The target was a fascin domain-containing protein from Cyanophyceae.

Target sequence: MPGIKIALKADTGNYLSRCNNCIPGGAYPDSAFVHVTELAGSPWAHWEIEHLDNGKYILKADTGNYLSRCNNCIPGGAYPDSVFVHVTDAASTPAAQWEIERLDNGKYAFKANTGNYMSRCNNCISGGAYPDSVFVHVADAASTPAAQWEIIFLP

Starting binder sequence: DEKLRKKIEKVKELAEELMRPYFENDEEFEEFLNSELTPEEVRRYIEKLIKRYKRKLKKAKKSGASKSEISLIKQQIVFLYIFLENALKILKQ

Computed backbone of the complex, before any changes:
Amino acid sequence: MPGIKIALKADTGNYLSRCNNCIPGGAYPDSAFVHVTELAGSPWAHWEIEHLDNGKYILKADTGNYLSRCNNCIPGGAYPDSVFVHVTDAASTPAAQWEIERLDNGKYAFKANTGNYMSRCNNCISGGAYPDSVFVHVADAASTPAAQWEIIFLP
Amino acid sequence: DEKLRKKIEKVKELAEELMRPYFENDEEFEEFLNSELTPEEVRRYIEKLIKRYKRKLKKAKKSGASKSEISLIKQQIVFLYIFLENALKILKQ
């Protein structure tokens, strides 16, 4: 079932995006970064959100692959759980399935199957293409602006 | 004015794509679509749905519904908020 296209705006004002070959030694070619400043002309920052029958959400990138927690996928990364865009069948992959929580300030947190939250992570990858990568390390999204996202419907 | 009319059409398109399952029946949904879709109307209809789903959540918890059923209702409420906020943003520029 086709979903709706959205953008995810981080606390910096930049957008969550697929990033090809941005992590030397990373487990997969497509990782997640928070570097895109302009949505127009940036399909890698456009996500199709779909609601599964189990109540969770999956986020499909422009490649057709899904945003997923990835354990031990970055040698020397700051945390064991990073975020990649490698999963082809999200409905059968719990690590690619997200719960969305609405926070008191009207922003949204994305909870992975571990119970931790997806968050922008500054300077967490040596040699990464951009300073702001994405990890799933935050236990308390309400106190952590970097784990708080705006959800924007796209045309 | 024409700018407002275009914004209302955008909200109507989003609602047609996304919102039918949340309404009790097609008549209620069509009533929403055929309203003026002013910020006040959109807020009134969607907040009514949010209240309805919050009651459904409360009932499900009292009746001992499964974690999966409770989670589904919670995520439905989250989506109603996402829709409301984006629709109001579009209308208010």

All structures and binding effects described here were predicted by a model, and experiments might show otherwise.

## Round 1: Q75Y

Gln75, in the binder's fourth helix, lay against target Gly55, Tyr57 and Glu99, and hydrogen-bonded to Tyr57 and the Ile100 backbone. With Q75Y, predicted binding was far weaker, and the starting design remained the incumbent. The tyrosine touched target Met1, His51 and Tyr57 but lost the hydrogen bonds, suggesting that a bulky ring could not occupy the glutamine's niche.

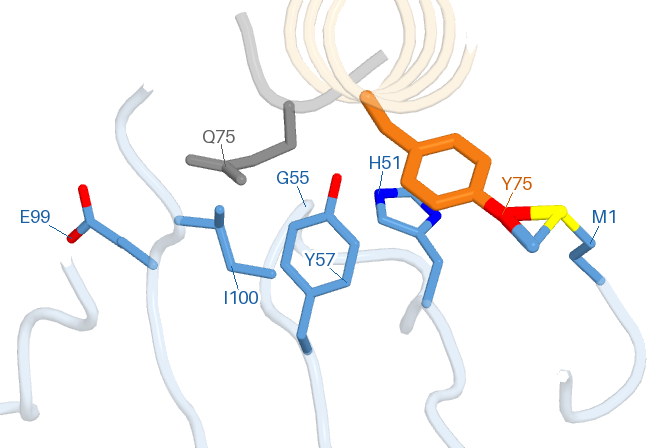
Q75Y near target His51, Tyr57 and Ile100, with the old side chain gray, the new one orange and target residues blue. The close-ups each come from a single predicted structure, whose polar contacts are dashed; the discussion ignores those that don't recur across predictions.

## Round 2: V78K

Binder Val78, in the same helix, rested on target Ile100 and Tyr108. V78K ranked far worse and could not be placed reliably on the target. A long, charged side chain was probably ill suited to this hydrophobic patch.

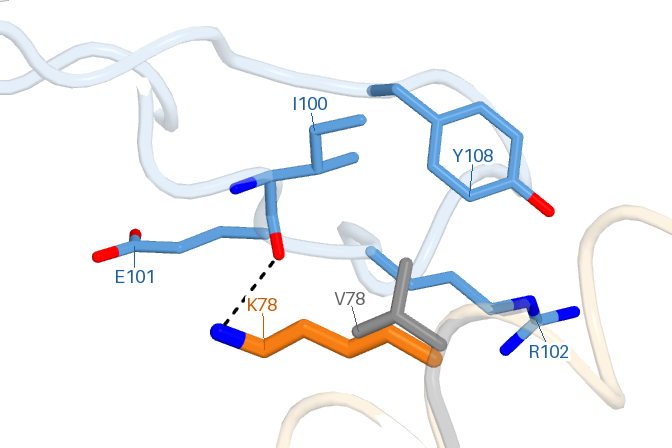
V78K with target Ile100, Glu101, Arg102 and Tyr108.

## Round 3: L14A

Leu14, in the binder's first helix, touched target Phe153. L14A left the ranking essentially unchanged and was not retained. Alanine made no lasting contact and binder Leu18 also lost its contacts, but binder Val78 and Phe79 gained others around target Tyr57 and His51, perhaps compensating.

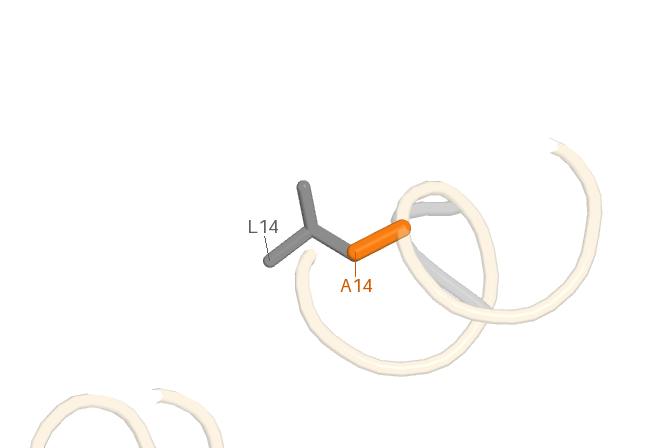
L14A, with the old binder laid onto the new pose and no target residue close enough to draw.

## Round 4: S71Y+E85M

In the binder's fourth helix, Ser71 grazed target Asn54 and Glu99, while Glu85 formed a salt bridge with target Arg102 and a hydrogen bond with Tyr108. S71Y+E85M was computed to be highly unfavorable, and no dependable pose emerged. Crowding at 71 or loss of the charge pair could have contributed, but their effects could not be separated.

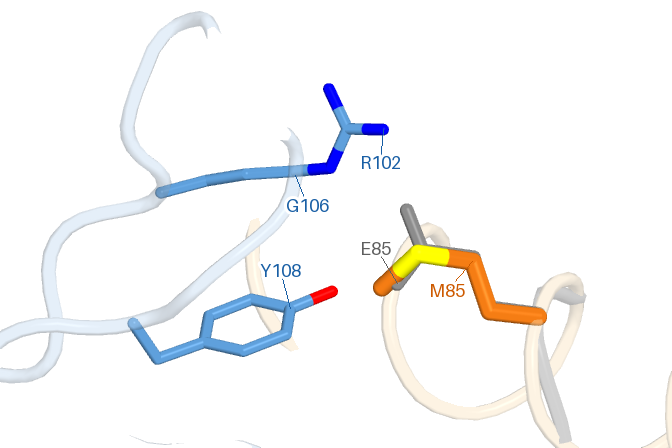
E85M near target Arg102, Gly106 and Tyr108, with the variant laid onto the earlier design's pose.

## Round 5: Y22F+E85P

Y22F+E85P replaced Tyr22, a first-helix binder residue that brushed target His51, and Glu85, the partner of target Arg102 and Tyr108. The pair ranked about level with the incumbent and was set aside. Phe22 made no steady contact, Pro85 met target Phe153, and the binder shifted, gaining contacts with target Pro2, His51 and Tyr57. This rearrangement may have offset the missing salt bridge.

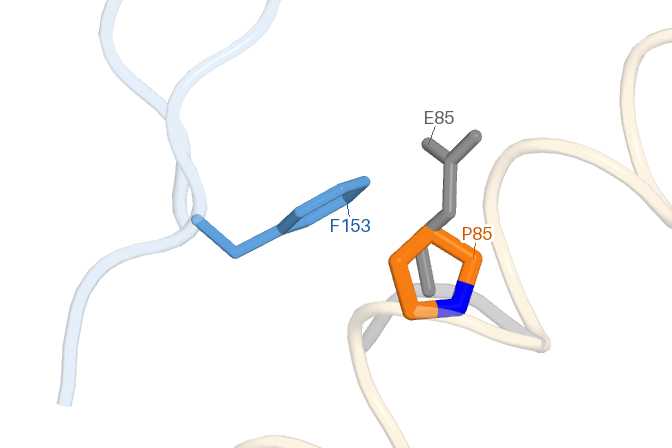
E85P beside target Phe153, with the old binder laid onto the new pose.

## Round 6: Q75N+K92E

Q75N+K92E shortened binder Gln75, which reached the target Ile100 backbone, and reversed the charge of binder Lys92, which lay outside the interface. Predicted binding was weaker. Asn75 hydrogen-bonded to target Gly55 and Tyr57 but lost Glu99 and Ile100, while Glu92 stayed clear of the target. Shorter reach was a plausible cause, although neither change was tested alone.

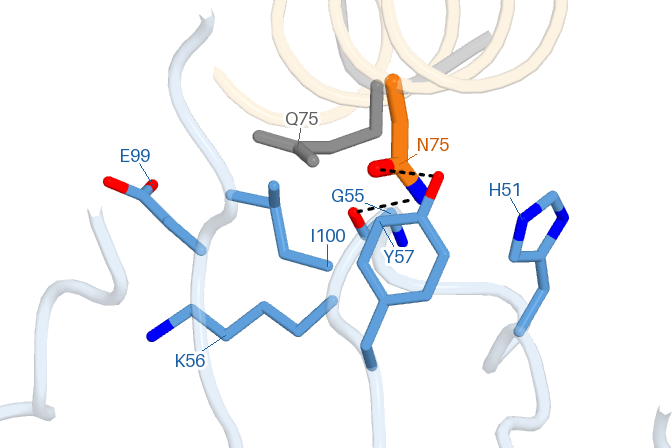
Q75N with target His51, Gly55, Tyr57, Glu99 and Ile100.

## Round 7: L18Y

Leu18, in the binder's first helix, contacted target Ile4 and Phe153. L18Y ranked better and became the incumbent. Tyrosine gave up Phe153 but kept Ile4 and hydrogen-bonded to the backbone of target Pro2. A hydrophobic ring with a polar tip apparently suited the point where the target's N-terminal loop entered a strand.

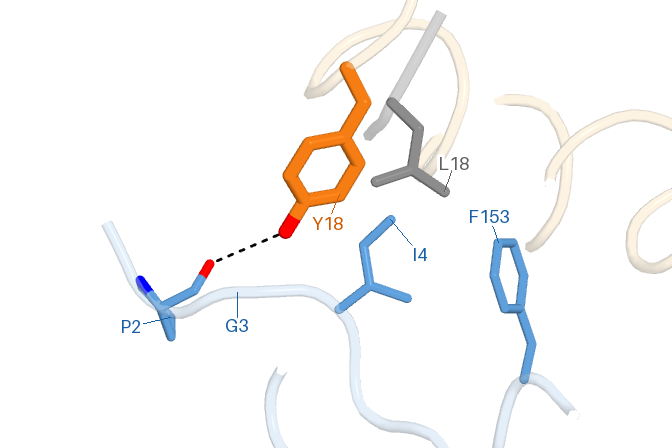
L18Y with target Pro2, Gly3, Ile4 and Phe153.

## Round 8: Q75H

In the new incumbent, binder Gln75 still spanned target Gly55, Tyr57, Glu99 and Ile100. Q75H was computed to be unfavorable. Histidine hydrogen-bonded to Tyr57 and touched His51 but lost Glu99 and Ile100, and binder Tyr18 lost its bond to target Pro2. The rigid ring seemed unable to reproduce glutamine's geometry.

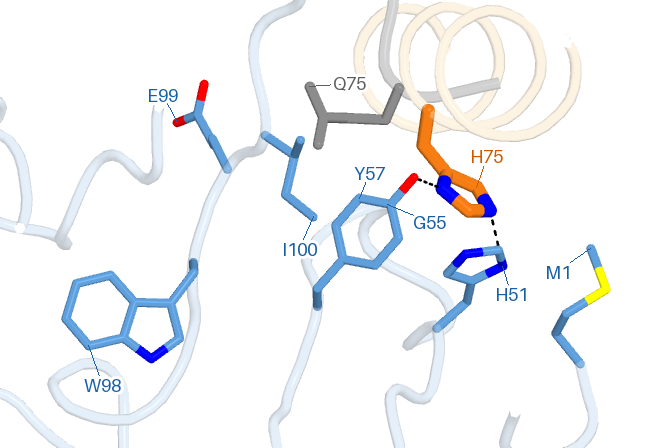
Q75H with target His51, Gly55, Tyr57, Glu99 and Ile100.

## Round 9: V78P+N86Y

Binder Val78 lay against target Ile100 and Tyr108, while binder Asn86, two helical turns later, hydrogen-bonded to the target backbone at Ile151 and Phe153. V78P+N86Y strengthened predicted binding and was carried forward. Pro78 kept only Ile100, and Tyr86 traded the hydrogen bonds for packing against Ile4 and Phe153. Binder Tyr22 and Ser71 gained hydrogen bonds to target His51 and Glu99, respectively. Aromatic packing or a subtly reseated helix may have helped, but neither change could be credited individually.

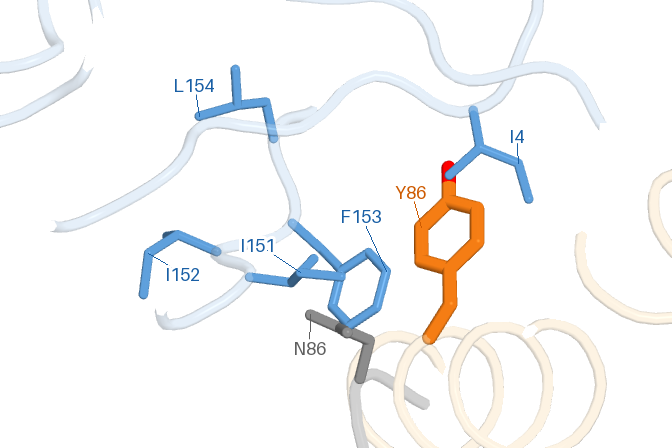
N86Y with target Ile4, Ile151, Ile152 and Phe153.

## Round 10: Y81L

Tyr81, in the binder's fourth helix, lay against target Arg102. Y81L ranked worse. Leucine still touched the arginine, though binder Glu17 lost contact with target Met1. An aromatic face can interact with arginine's positive charge, an attraction that leucine presumably could not replace.

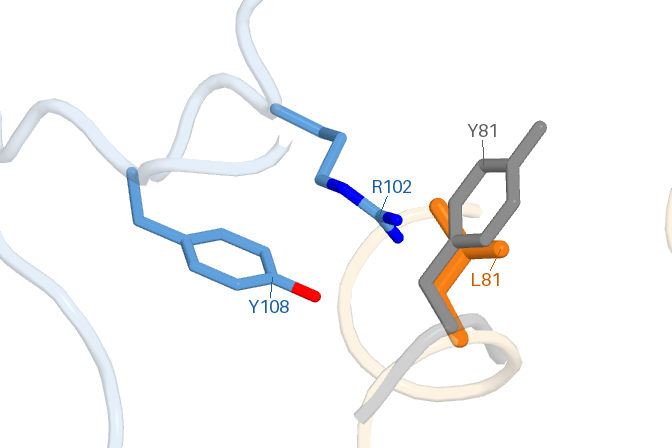
Y81L with target Arg102 and Tyr108.

## Round 11: Y81E

Y81E placed an acid where binder Tyr81 met target Arg102. Predicted binding was weaker. Glutamate touched the arginine without forming a salt bridge, so the broad ring appeared to be worth more here than an opposite charge.

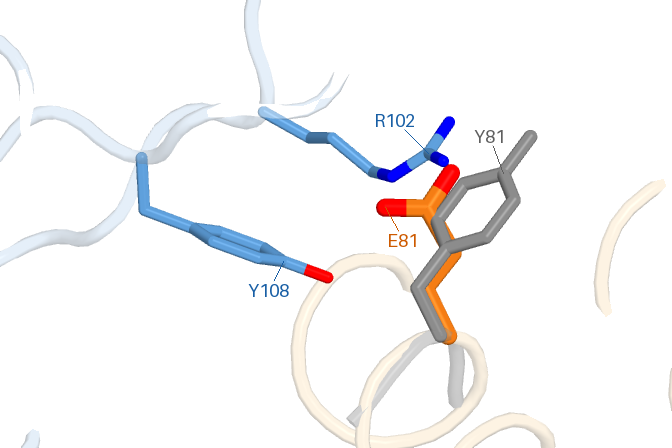
Y81E with target Arg102 and Tyr108.

## Round 12: E85V

Binder Glu85 now touched target Phe153 as well as bonding to Arg102 and Tyr108. E85V was computed to be strongly unfavorable. Valine kept only Phe153, and binder Ile82 lost target Tyr108. The missing polar interactions probably mattered because, unlike in round 5, no new contacts offset them.

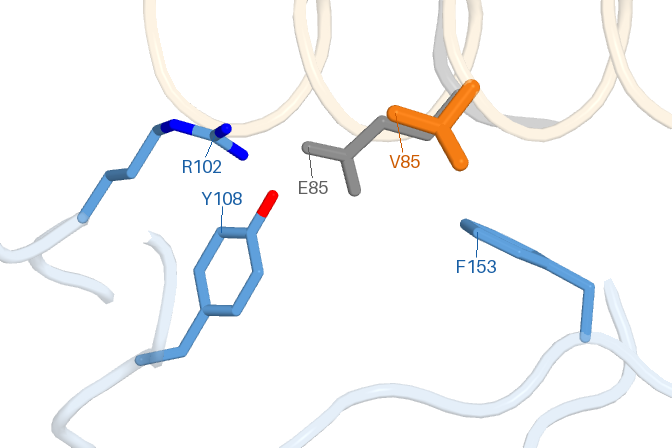
E85V with target Arg102, Tyr108 and Phe153.

## Round 13: K74N+Q75N

Binder Lys74 skimmed target Glu101, and neighbouring Gln75 hydrogen-bonded to target His51, Tyr57 and Ile100. K74N+Q75N ranked far worse. Yet Asn74 still skimmed Glu101, and Asn75 preserved the glutamine's contacts while adding a hydrogen bond to target Glu99. The contacts did not explain the decline, and neither change was isolated.

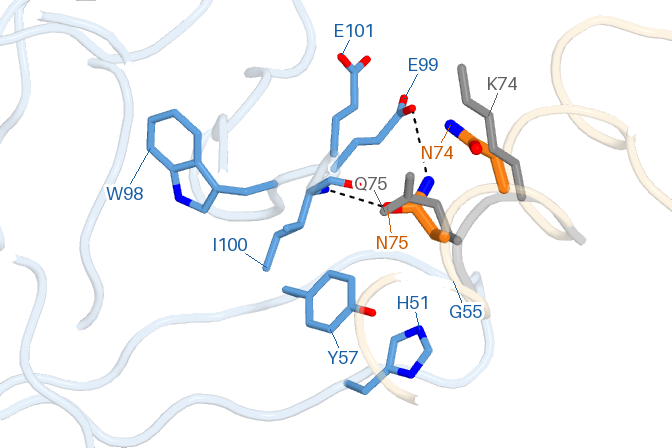
Q75N and K74N with target His51, Tyr57, Glu99, Ile100 and Glu101.

## Round 14: E85S

E85S put a small polar residue in place of binder Glu85, which engaged target Arg102, Tyr108 and Phe153. Predicted binding weakened, though less than with valine. Serine retained only Phe153, probably being too short to reach the other partners. Valine's poorer fit to helices might have accounted for its larger penalty.

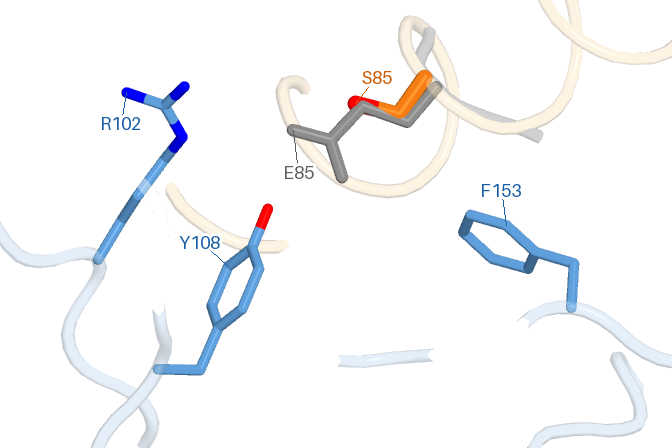
E85S with target Arg102, Tyr108 and Phe153.

## Round 15: Q76A

Gln76, in the binder's fourth helix, made only glancing contact with target His51 and Gly55. Q76A made no appreciable difference to the ranking, and the incumbent stood. Alanine still grazed His51, suggesting that the longer side chain had contributed little.

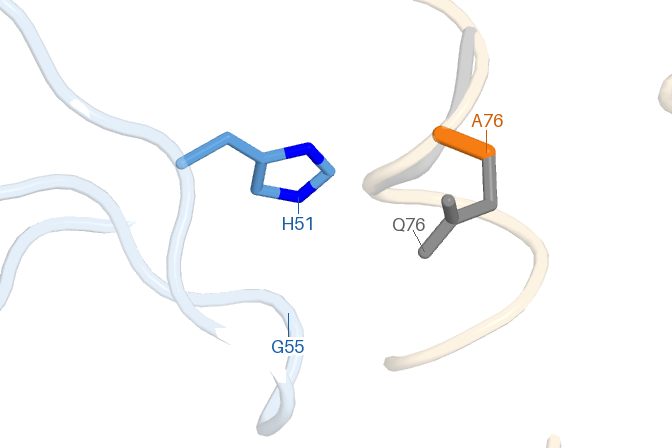
Q76A with target His51 and Gly55.

## Round 16: K89H

Lys89, near the end of the binder's fourth helix, had no persistent contact with the target. K89H was computed to be favorable and was adopted. Histidine settled against target Phe153, probably extending the cover that binder Ile82 and Tyr86 already gave that ring.

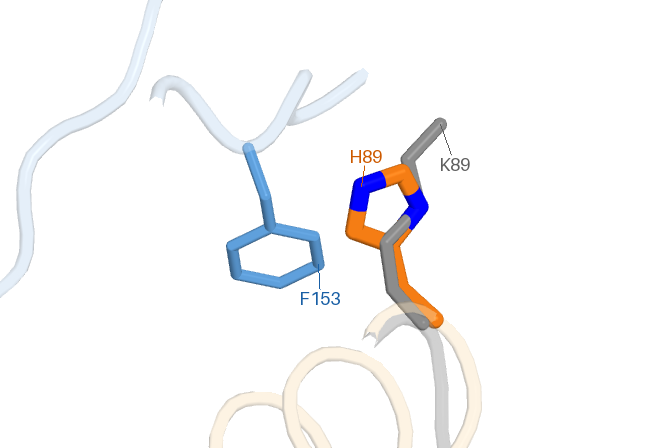
K89H with target Phe153.

## Round 17: I82L

Binder Ile82 nestled among target Tyr108, Ile151 and Phe153. With I82L, the design ranked worse. Leucine gained target Ile49 but lost Tyr108. Because the two side chains are equal in size, the position of the branch probably determined the fit.

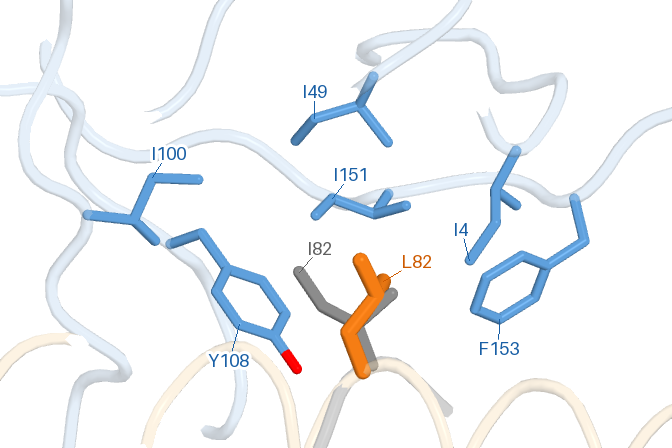
I82L with target Ile49, Tyr108, Ile151 and Phe153.

## Round 18: I82V

I82V trimmed one carbon from binder Ile82, in the same cluster of target Tyr108, Ile151 and Phe153. Predicted binding was much weaker. Valine kept Tyr108 and Phe153 but no longer reached Ile151, likely leaving a gap in the hydrophobic interface.

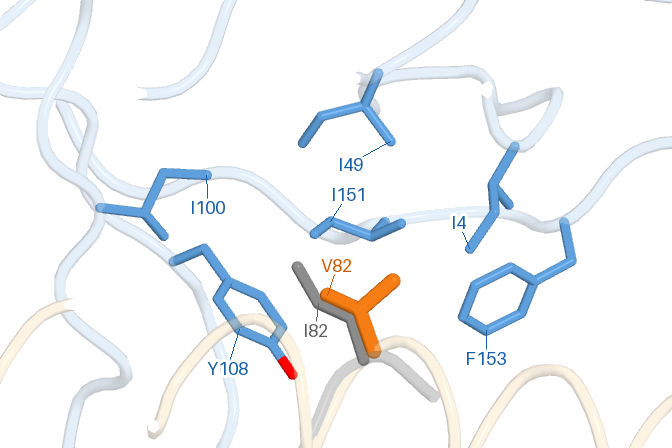
I82V with target Ile49, Tyr108, Ile151 and Phe153.

## The resulting design

The best design was the incumbent from round 16, carrying L18Y+V78P+N86Y+K89H. It ranked far better than the start, and its interface was predicted with confidence.

Final binder sequence: DEKLRKKIEKVKELAEEYMRPYFENDEEFEEFLNSELTPEEVRRYIEKLIKRYKRKLKKAKKSGASKSEISLIKQQIPFLYIFLEYALHILKQ

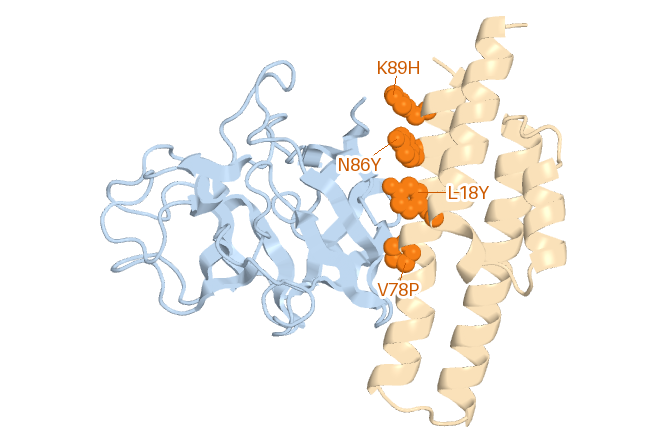
The final complex, with the target pale blue, the binder pale orange and side chains that differ from the start as orange spheres.

The predictions favored a binder whose fourth helix covered the target's hydrophobic strand residues while meeting the polar groups beside them. Isoleucine at binder position 82 best fitted target Tyr108, Ile151 and Phe153, with rings at 86 and 89 further covering Phe153 and binder Phe79 lying against target Ile4, His51 and Tyr57. Binder position 78 suited a compact nonpolar residue facing target Ile100, although proline was tested only alongside Tyr86. From the first helix, tyrosine at 18 was preferred for combining contact with target Ile4 and hydrogen bonding to the N-terminal backbone.

Among the polar contacts, the predictions favored glutamine at binder position 75, between target Tyr57 and Ile100, and tyrosine at 81 with glutamate at 85 around target Arg102. Losing that glutamate was tolerated only in a variant whose pose shifted. The choices to avoid, on these predictions, were rings or a shorter amide at 75, lysine at 78, leucine or glutamate at 81, leucine or valine at 82, and valine or serine at 85.